# Reading a minibinder's interface with a DUF1259 protein

Our starting design is a 64-residue minibinder that lays its second helix across the target, a DUF1259 domain-containing protein from Bacillota, with its first and third helices touching alongside. The target sequence may represent just one domain of that protein.

Target: MSKTTNIIGGEVITAAPVCVVQRLRNIDATILGRRTRSPLALPFALSFENNIDGRTLNLGETVILQEEINRFLTALRRRGIIVTAVHNHWLFENPRLMYMHWENVGDPVKFARNSIEAAREARLF

Starting design: MTIEEKLGLLSDEKRFEFLSGITSLLFDAPPDPDLPDKVSAALDDFIATGKFDEEKYRAILRSQ

Backbone model:
């Protein structure tokens, strides 16, 4: 997982760290006919930030295949997690790659566990 | 104490350290209804020691 810290002109721009943990999904995919392993194309990522008393803003993003969308949506909703977007990123990809986002405010460990369990239930991993 | 209360005791830097490490371990852990209790135990150790011991916490998460 990479940490984003920006330093411009000798100043730290980020006052508090954003925790991002990412895995690449094992999908054999091409964009414009070229094989990709890019974290822009194949991420499953969670982020946590803005802690107040042990509750953080929690965000999720994953690449997702069309047939997986409703399974993952259902698994996340059963766990009380807000699904906020489903869309594509690329125009010329094979197979079709969609991207799904989810969010809440709360216990970040619970969000991480629920996100990962939902993904396994939906067979993303 | 709840995991939320324990996390609230940590500085931003230490909370980042624990969350990045524990989430990474959770990706590799099989489904287990006892995971919340196991994470809470790992967090207790992290609070006490100030260091994220990856091998120790992996063992905790995989314990029977």
């Amino acid at each position: 997982m990479s940490k984003t810290t920006n330093i411009i002109g000798g100043e730290v721009i980020t006052a508090a760290p954003v925790c991002v943990v990412q895995r690449l999904r094992n999908i054999d995919a091409t964009i414009l006919g070229r094989r990709t392993r890019s974290p822009l194309a194949l991420p499953f990522a969670l982020s946590f930030e803005n802690n107040i008393d042990g509750r953080t803003l929690n965000l999720g993003e994953t690449v997702i295949l069309q047939e997986e969308i409703n399974r993952f949506l259902t698994a996340l909703r059963r766990r009380g997690i807000i699904v906020t977007a489903v869309h594509n990123h690329w125009l010329f990809e094979n197979p079709r790659l969609m991207y799904m986002h989810w969010e809440n405010v709360g216990d970040p460990v619970k969000f991480a566990r629920n996100s990962i369990e939902a993904a396994r239930e939906a067979r993303l991993f | 104490m709840t995991i939320e209360e324990k996390l609230g005791l940590l500085s931003d830097e230490k909370r980042f350290e624990f969350l990045s490490g524990i989430t990474s371990l959770l990706f590799d852990a099989p489904p287990d209804p006892d995971l919340p209790d196991k994470v809470s135990a790992a967090l207790d150790d992290f609070i006490a020691t100030g260091k994220f011991d990856e091998e120790k916490y992996r063992a905790i998460l995989r314990s029977q």

On the binder's second helix, F16, L19, T23 and F27 meet a largely hydrophobic surface that includes the target's strand residues C19, V21, F44 and F48. The first helix reaches target R55, P108 and V109, and the third rests against target V109 and R113.

All structures here are computed, and every effect on binding is an estimate untested by experiment. Each mutant is built from the running best and compared with it.

## Along the second helix

Problem: Binder F27 sits against target V21, R23, F44, I116 and F125, while binder L35 touches target R113. Assess whether F27V with L35Q damages predicted binding.

Solution: It does; predicted binding suffers, and the starting design stays. The mutant cannot be placed reliably on the target. Losing the ring is a plausible cause, but the two mutations cannot be separated here.

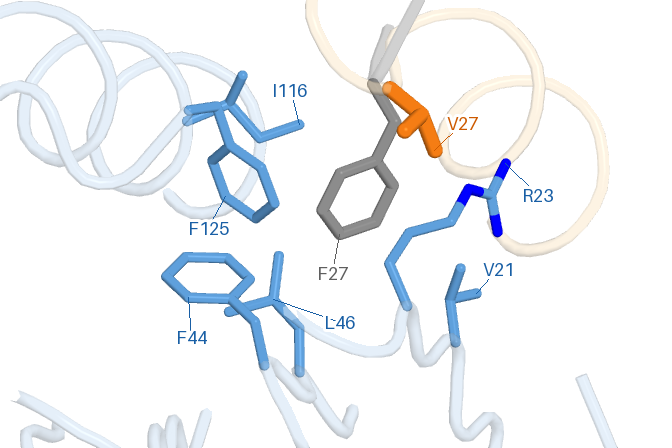
F27V is overlaid on the earlier pose near target V21, F44 and I116, with the old side chain gray, the new one orange and target residues blue. These views use one predicted model apiece and draw its polar contacts as dashes; the discussion ignores those that don't recur across predictions.

Problem: Binder R15 hydrogen-bonds to N51 in a target loop. I'm tempted to drop R15F from the panel. Would that mean missing a better predicted binder?

Solution: Yes, keep it; it is predicted to bind better and becomes the running best. F15 gives up the hydrogen bond but lies against target N51, T56 and P108, suggesting that covering nonpolar surface is worth more here.

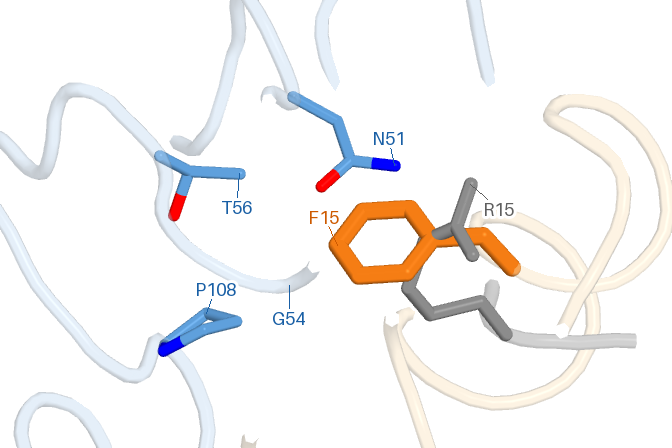
R15F is shown with target N51, T56 and P108.

Problem: Binder F16 covers target A15, A16, P17 and C19. Is my colleague right that F16K should bind more poorly than the running best?

Solution: Yes, predicted binding is far weaker. Of those partners, K16 keeps only C19. A flexible, charged side chain is probably a poor cover for this nonpolar patch.

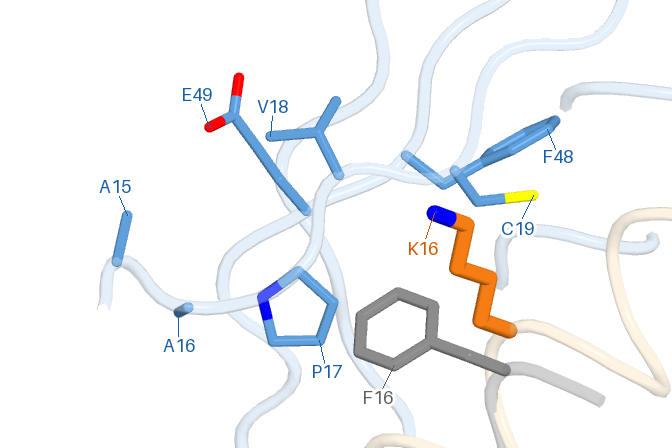
F16K is shown with target A15, A16, P17 and C19.

Problem: In the running best, binder F27 nestles among target G9, G10, V21, Q22, R23, F44, L46 and I116. Should I prioritize F27L when choosing which binders to make?

Solution: No, deprioritize it; predicted binding falls sharply. Leucine stays in the pocket but loses target G9, L46 and I116. Hydrophobicity alone seems insufficient without the reach and flat face of the ring.

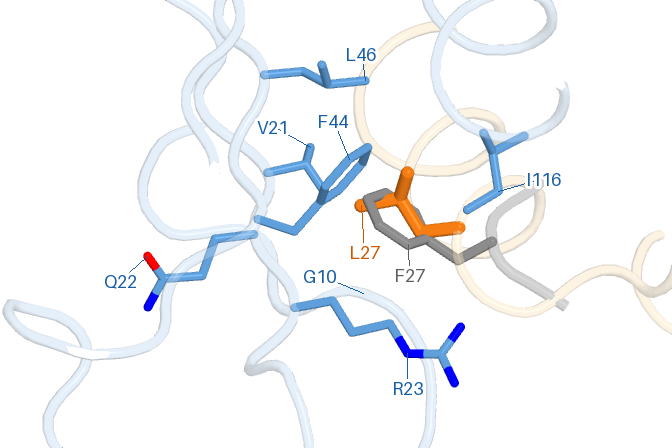
F27L is shown with target V21, R23, F44, L46 and I116.

## The connecting loop and the nearby pocket

Problem: Binder D32, in the loop after the second helix, makes no lasting contact with the target. Assess whether D32S damages predicted binding.

Solution: It doesn't; predicted binding is about the same, and the mutation is not carried forward. S32 finds no steady partner either, which may explain the tolerance, although some contacts slip elsewhere.

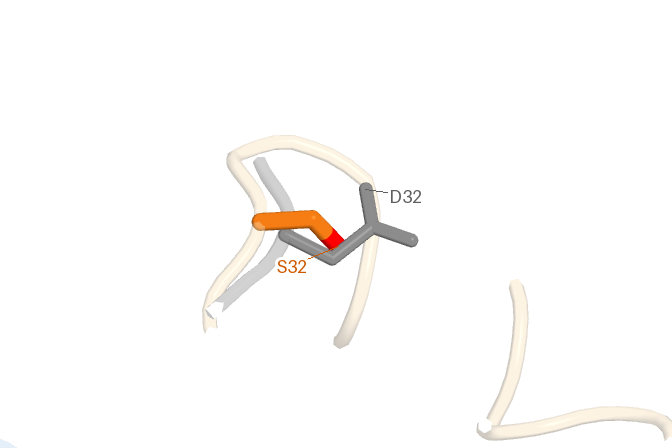
D32S is shown with no target residue close enough to draw.

Problem: Binder F27 occupies the pocket around target V21 and F44, and binder L35 leans on target R113. I'm tempted to drop F27V with L35P. Would I miss a better predicted binder?

Solution: No, drop it; predicted binding declines steeply, and no dependable bound arrangement emerges. Valine probably underfills the pocket, and proline may also disturb the third helix.

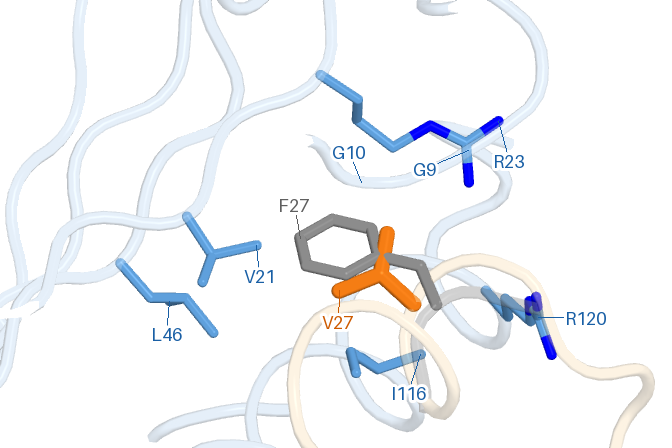
F27V is shown with target V21, R23, L46 and I116.

Problem: F27T alone replaces the binder ring that touches target F44, L46 and I116. Is it true, as my colleague thinks, that this mutant should bind more poorly?

Solution: Yes, by a wide predicted margin, and its position on the target is uncertain. Threonine is short and partly polar, so it likely leaves the pocket's hydrophobic walls uncovered.

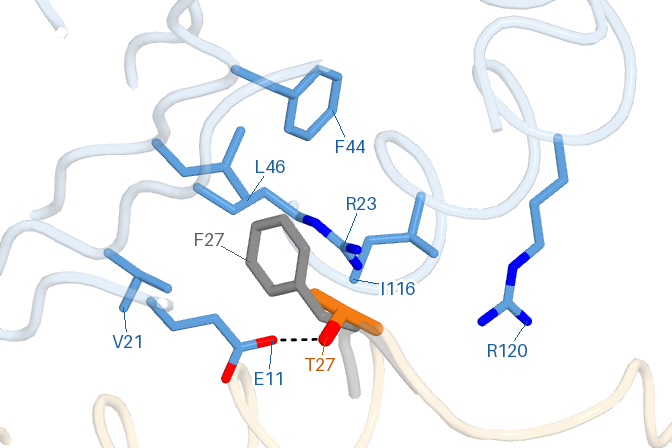
F27T is shown with target V21, F44, L46 and I116.

## The target's helix and glycine loop

Problem: Binder I3 and L35, on the first and third helices, touch V109 and R113 of the target's helix, respectively. Should I prioritize I3K with L35V?

Solution: No; predicted binding falls a long way. K3 keeps target V109 and adds a salt bridge to target D107, while V35 still meets R113. These local contacts don't explain the decline, though binder S20 and T23 lose some packing elsewhere.

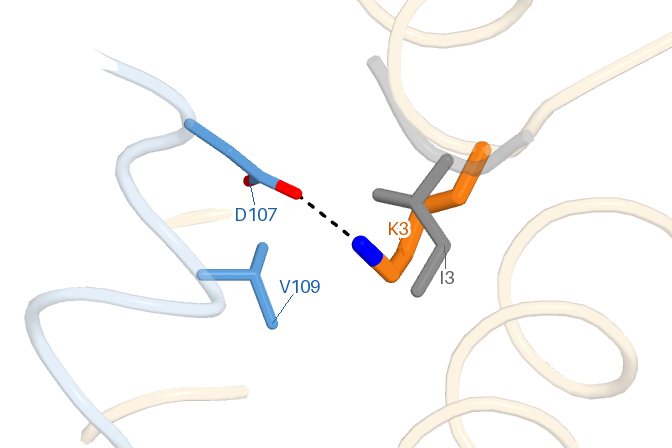
I3K is shown with target D107 and V109.

Problem: Binder E4 forms a salt bridge with target R55 and touches G54 and D107, while binder L26 only grazes the target's helix. Assess whether E4K with L26F damages predicted binding.

Solution: It does; predicted binding suffers badly. F26 settles against target V109, A112, R113 and I116, but K4 merely brushes target D53, and binder I3 and L7 lose their contacts. Reversing the charge beside R55 may loosen the first helix, though L26F could share the blame.

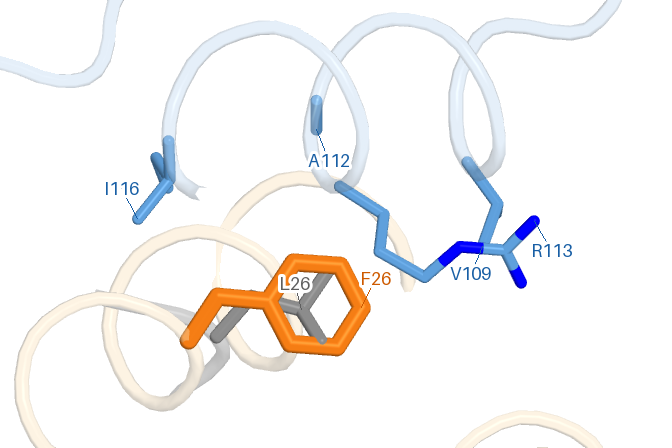
L26F is shown with target V109, A112, R113 and I116.

Problem: Binder S24 hydrogen-bonds to the backbone of target G10, beside the pocket holding binder F27. I'm tempted to drop S24R with F27L. Would that discard a predicted improvement?

Solution: No, drop it; modeled binding is much weaker. R24 loses G10 and only skims target V21, while L27 touches target R23, F44 and I116. F27L is already costly alone, so the arginine's share is unclear.

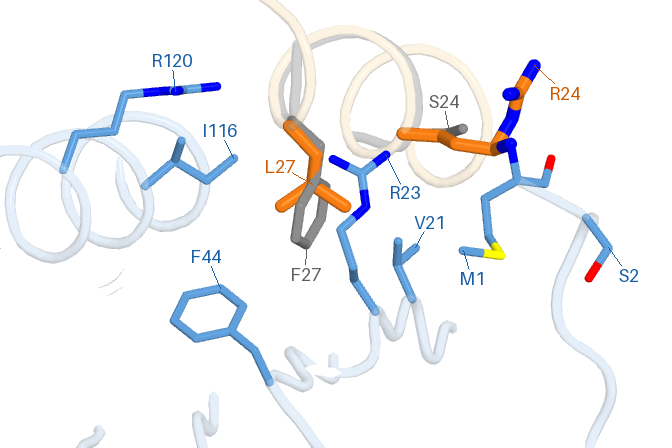
S24R and F27L are shown with target V21, R23, F44 and I116.

Problem: Binder S24 holds target G10, and binder L26 lightly touches the target's helix. My colleague expects S24N with L26F to bind more poorly than the running best. Do you agree?

Solution: Yes, the predicted loss is large. N24 trades G10 for a hydrogen bond to target R23, and F26 again lies along the target's helix. Asparagine may fit the glycine loop poorly, or the added ring may shift the binder.

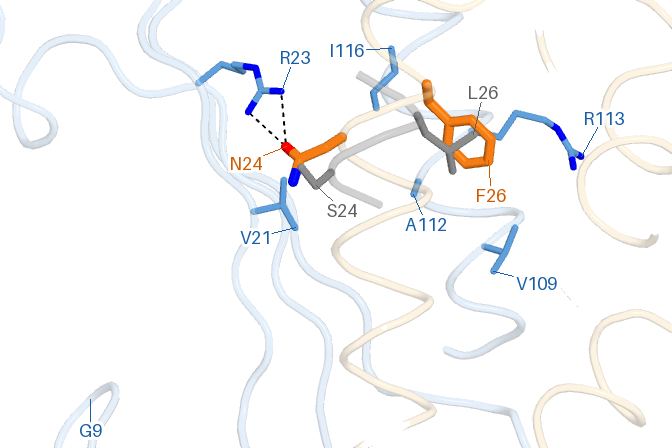
S24N and L26F are shown with target G9, R23, A112 and I116.

Problem: Binder F15 covers target N51, T56 and P108, while binder S24 sits against target G10. Should I prioritize F15I with S24G?

Solution: No, deprioritize it; predicted binding falls. I15 hardly reaches N51, and G24 loses G10, making only glancing contact with target R23. Both may contribute, since isoleucine covers less surface and glycine lacks a hydroxyl and tends to loosen helices.

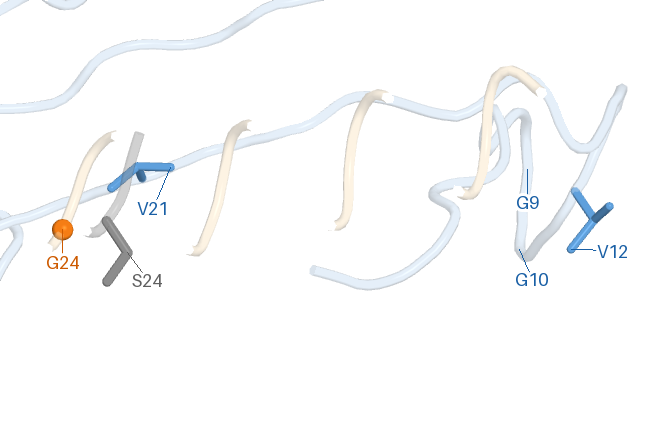
S24G is shown with target G9, G10, V12 and V21.

Problem: Binder L26 sits at the fringe of target V109, A112, R113, I116 and R120. Assess whether L26D damages predicted binding.

Solution: It does, severely, and the prediction gives no trustworthy complex. Despite the nearby arginines, aspartate may be costly to bury beside the nonpolar residues. Leucine might also support the binder's own fold, so light contact need not mean a position is free to change.

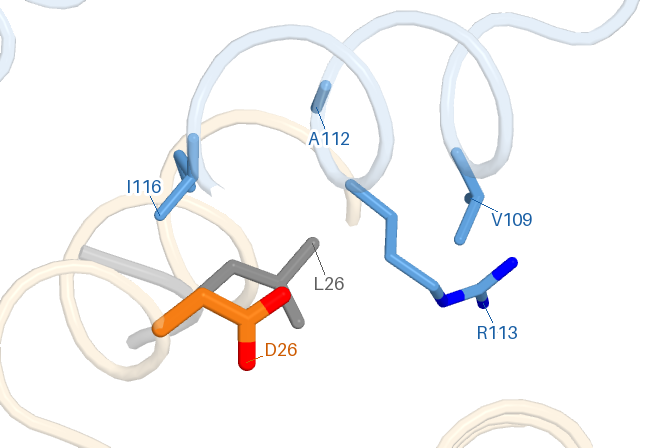
L26D is shown with target V109, A112, R113 and I116.

## The target's strands and their edges

Problem: Binder S20 rests on target V12 and A15, and binder F27 fills the pocket by target V21 and F44. I'm tempted to drop S20Y with F27Q. Would I miss a better predicted binder?

Solution: No, drop it; predicted binding declines greatly, with no clear docking position. Tyrosine may crowd a tight spot while glutamine puts a polar amide in the pocket, but neither effect is isolated.

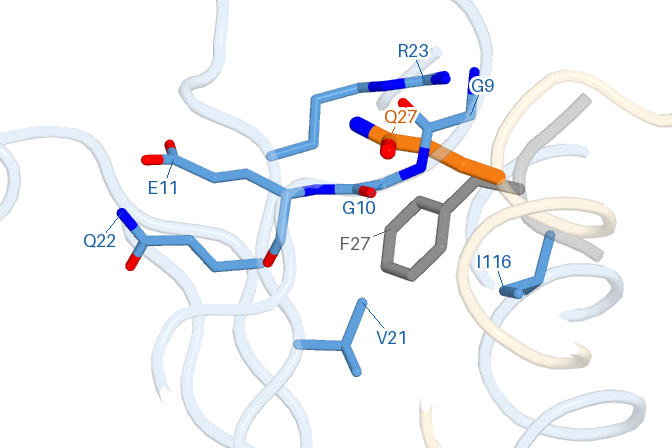
F27Q is overlaid on the earlier pose near target G10, V21, R23 and I116.

Problem: Binder E4 pairs with target R55, and binder L19 fits among target C19, F48 and P108. Is my colleague right to expect weaker binding from E4A with L19W?

Solution: Yes, predicted binding is far weaker, and the mutant has no convincing placement. Alanine cannot form the salt bridge, and tryptophan may be too bulky for leucine's space. Either could be responsible.

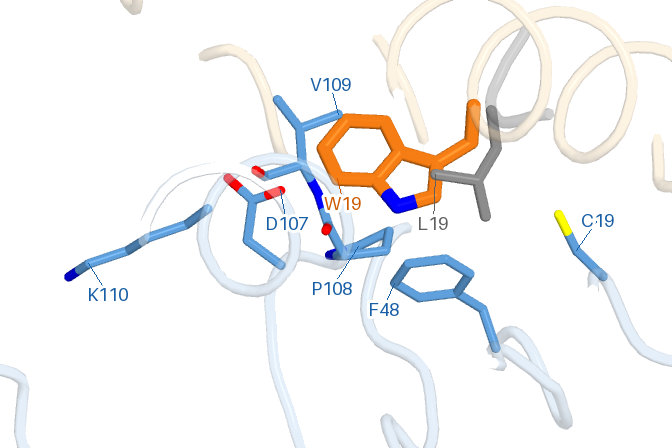
L19W is overlaid on the earlier pose near target C19, F48 and P108.

Problem: Binder F16 spans target A15, A16, P17 and C19, and binder S24 bonds to target G10. Should I prioritize F16N with S24T?

Solution: No; predicted binding falls. N16 retains only C19, and T24 exchanges G10 for a backbone hydrogen bond with target R23. As with F16K, uncovering the nonpolar patch probably hurts, and threonine's extra methyl may suit the glycine loop poorly.

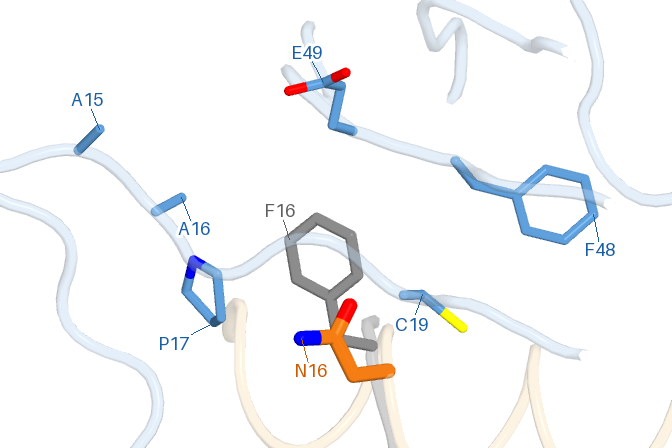
F16N is shown with target A15, A16, P17 and C19.

Problem: Binder S20 touches target V12 and A15, while binder P36, in the third helix, touches target R113. Assess whether S20A with P36L damages predicted binding.

Solution: It doesn't; predicted binding improves, and both mutations join the running best. A20 and L36 keep the same partners, so contacts alone say little about why. Alanine may suit its nonpolar neighbors better, and both replacements generally favor helices, but neither can be credited separately.

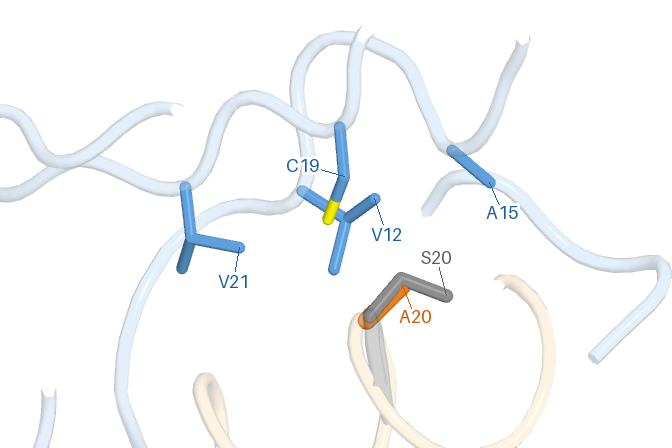
S20A is shown with target V12, A15, C19 and V21.

## The whole interface

The best design overall carries R15F, S20A and P36L. Its interface is modeled with confidence, and it is predicted to bind far better than the starting design.

Final design: MTIEEKLGLLSDEKFFEFLAGITSLLFDAPPDPDLLDKVSAALDDFIATGKFDEEKYRAILRSQ

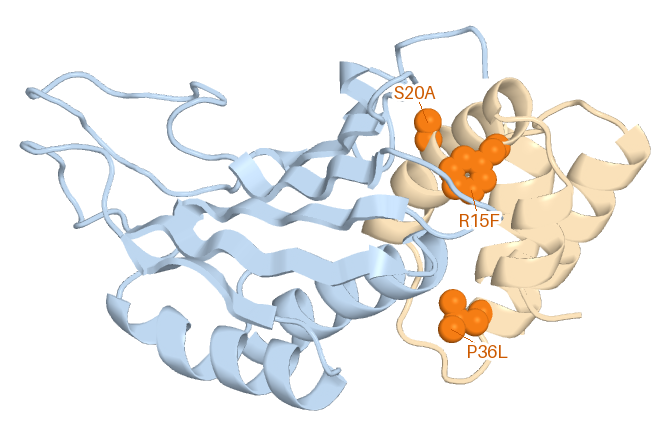
The final complex shows the target in pale blue and the binder in pale orange, with side chains changed from the start as orange spheres.

The predictions favor a helix that presents a mostly hydrophobic face to this target. Binder F27 fills the pocket around target V21, F44 and I116, binder F16 covers the patch by target A16 and C19, and binder F15 reaches target T56 and P108. Single mutations support phenylalanine over the alternatives tried at each position.

Between those rings, the evidence comes from paired mutations and is less certain. It favors a medium hydrophobic side chain at binder position 19, a small one at 20, and serine at 24 to bond with target G10. At the edges, the favored design pairs binder E4 with target R55 and binder D28 with target R23, and sets nonpolar I3, L7, L36 and V39 against the target's helix.

The predictions argue against shrinking the ring at binder position 27, or introducing lysine at 16 or aspartate at 26. More tentatively, they discourage extra bulk at 19, 20 or 26, replacing S24, and removing the negative charge at position 4.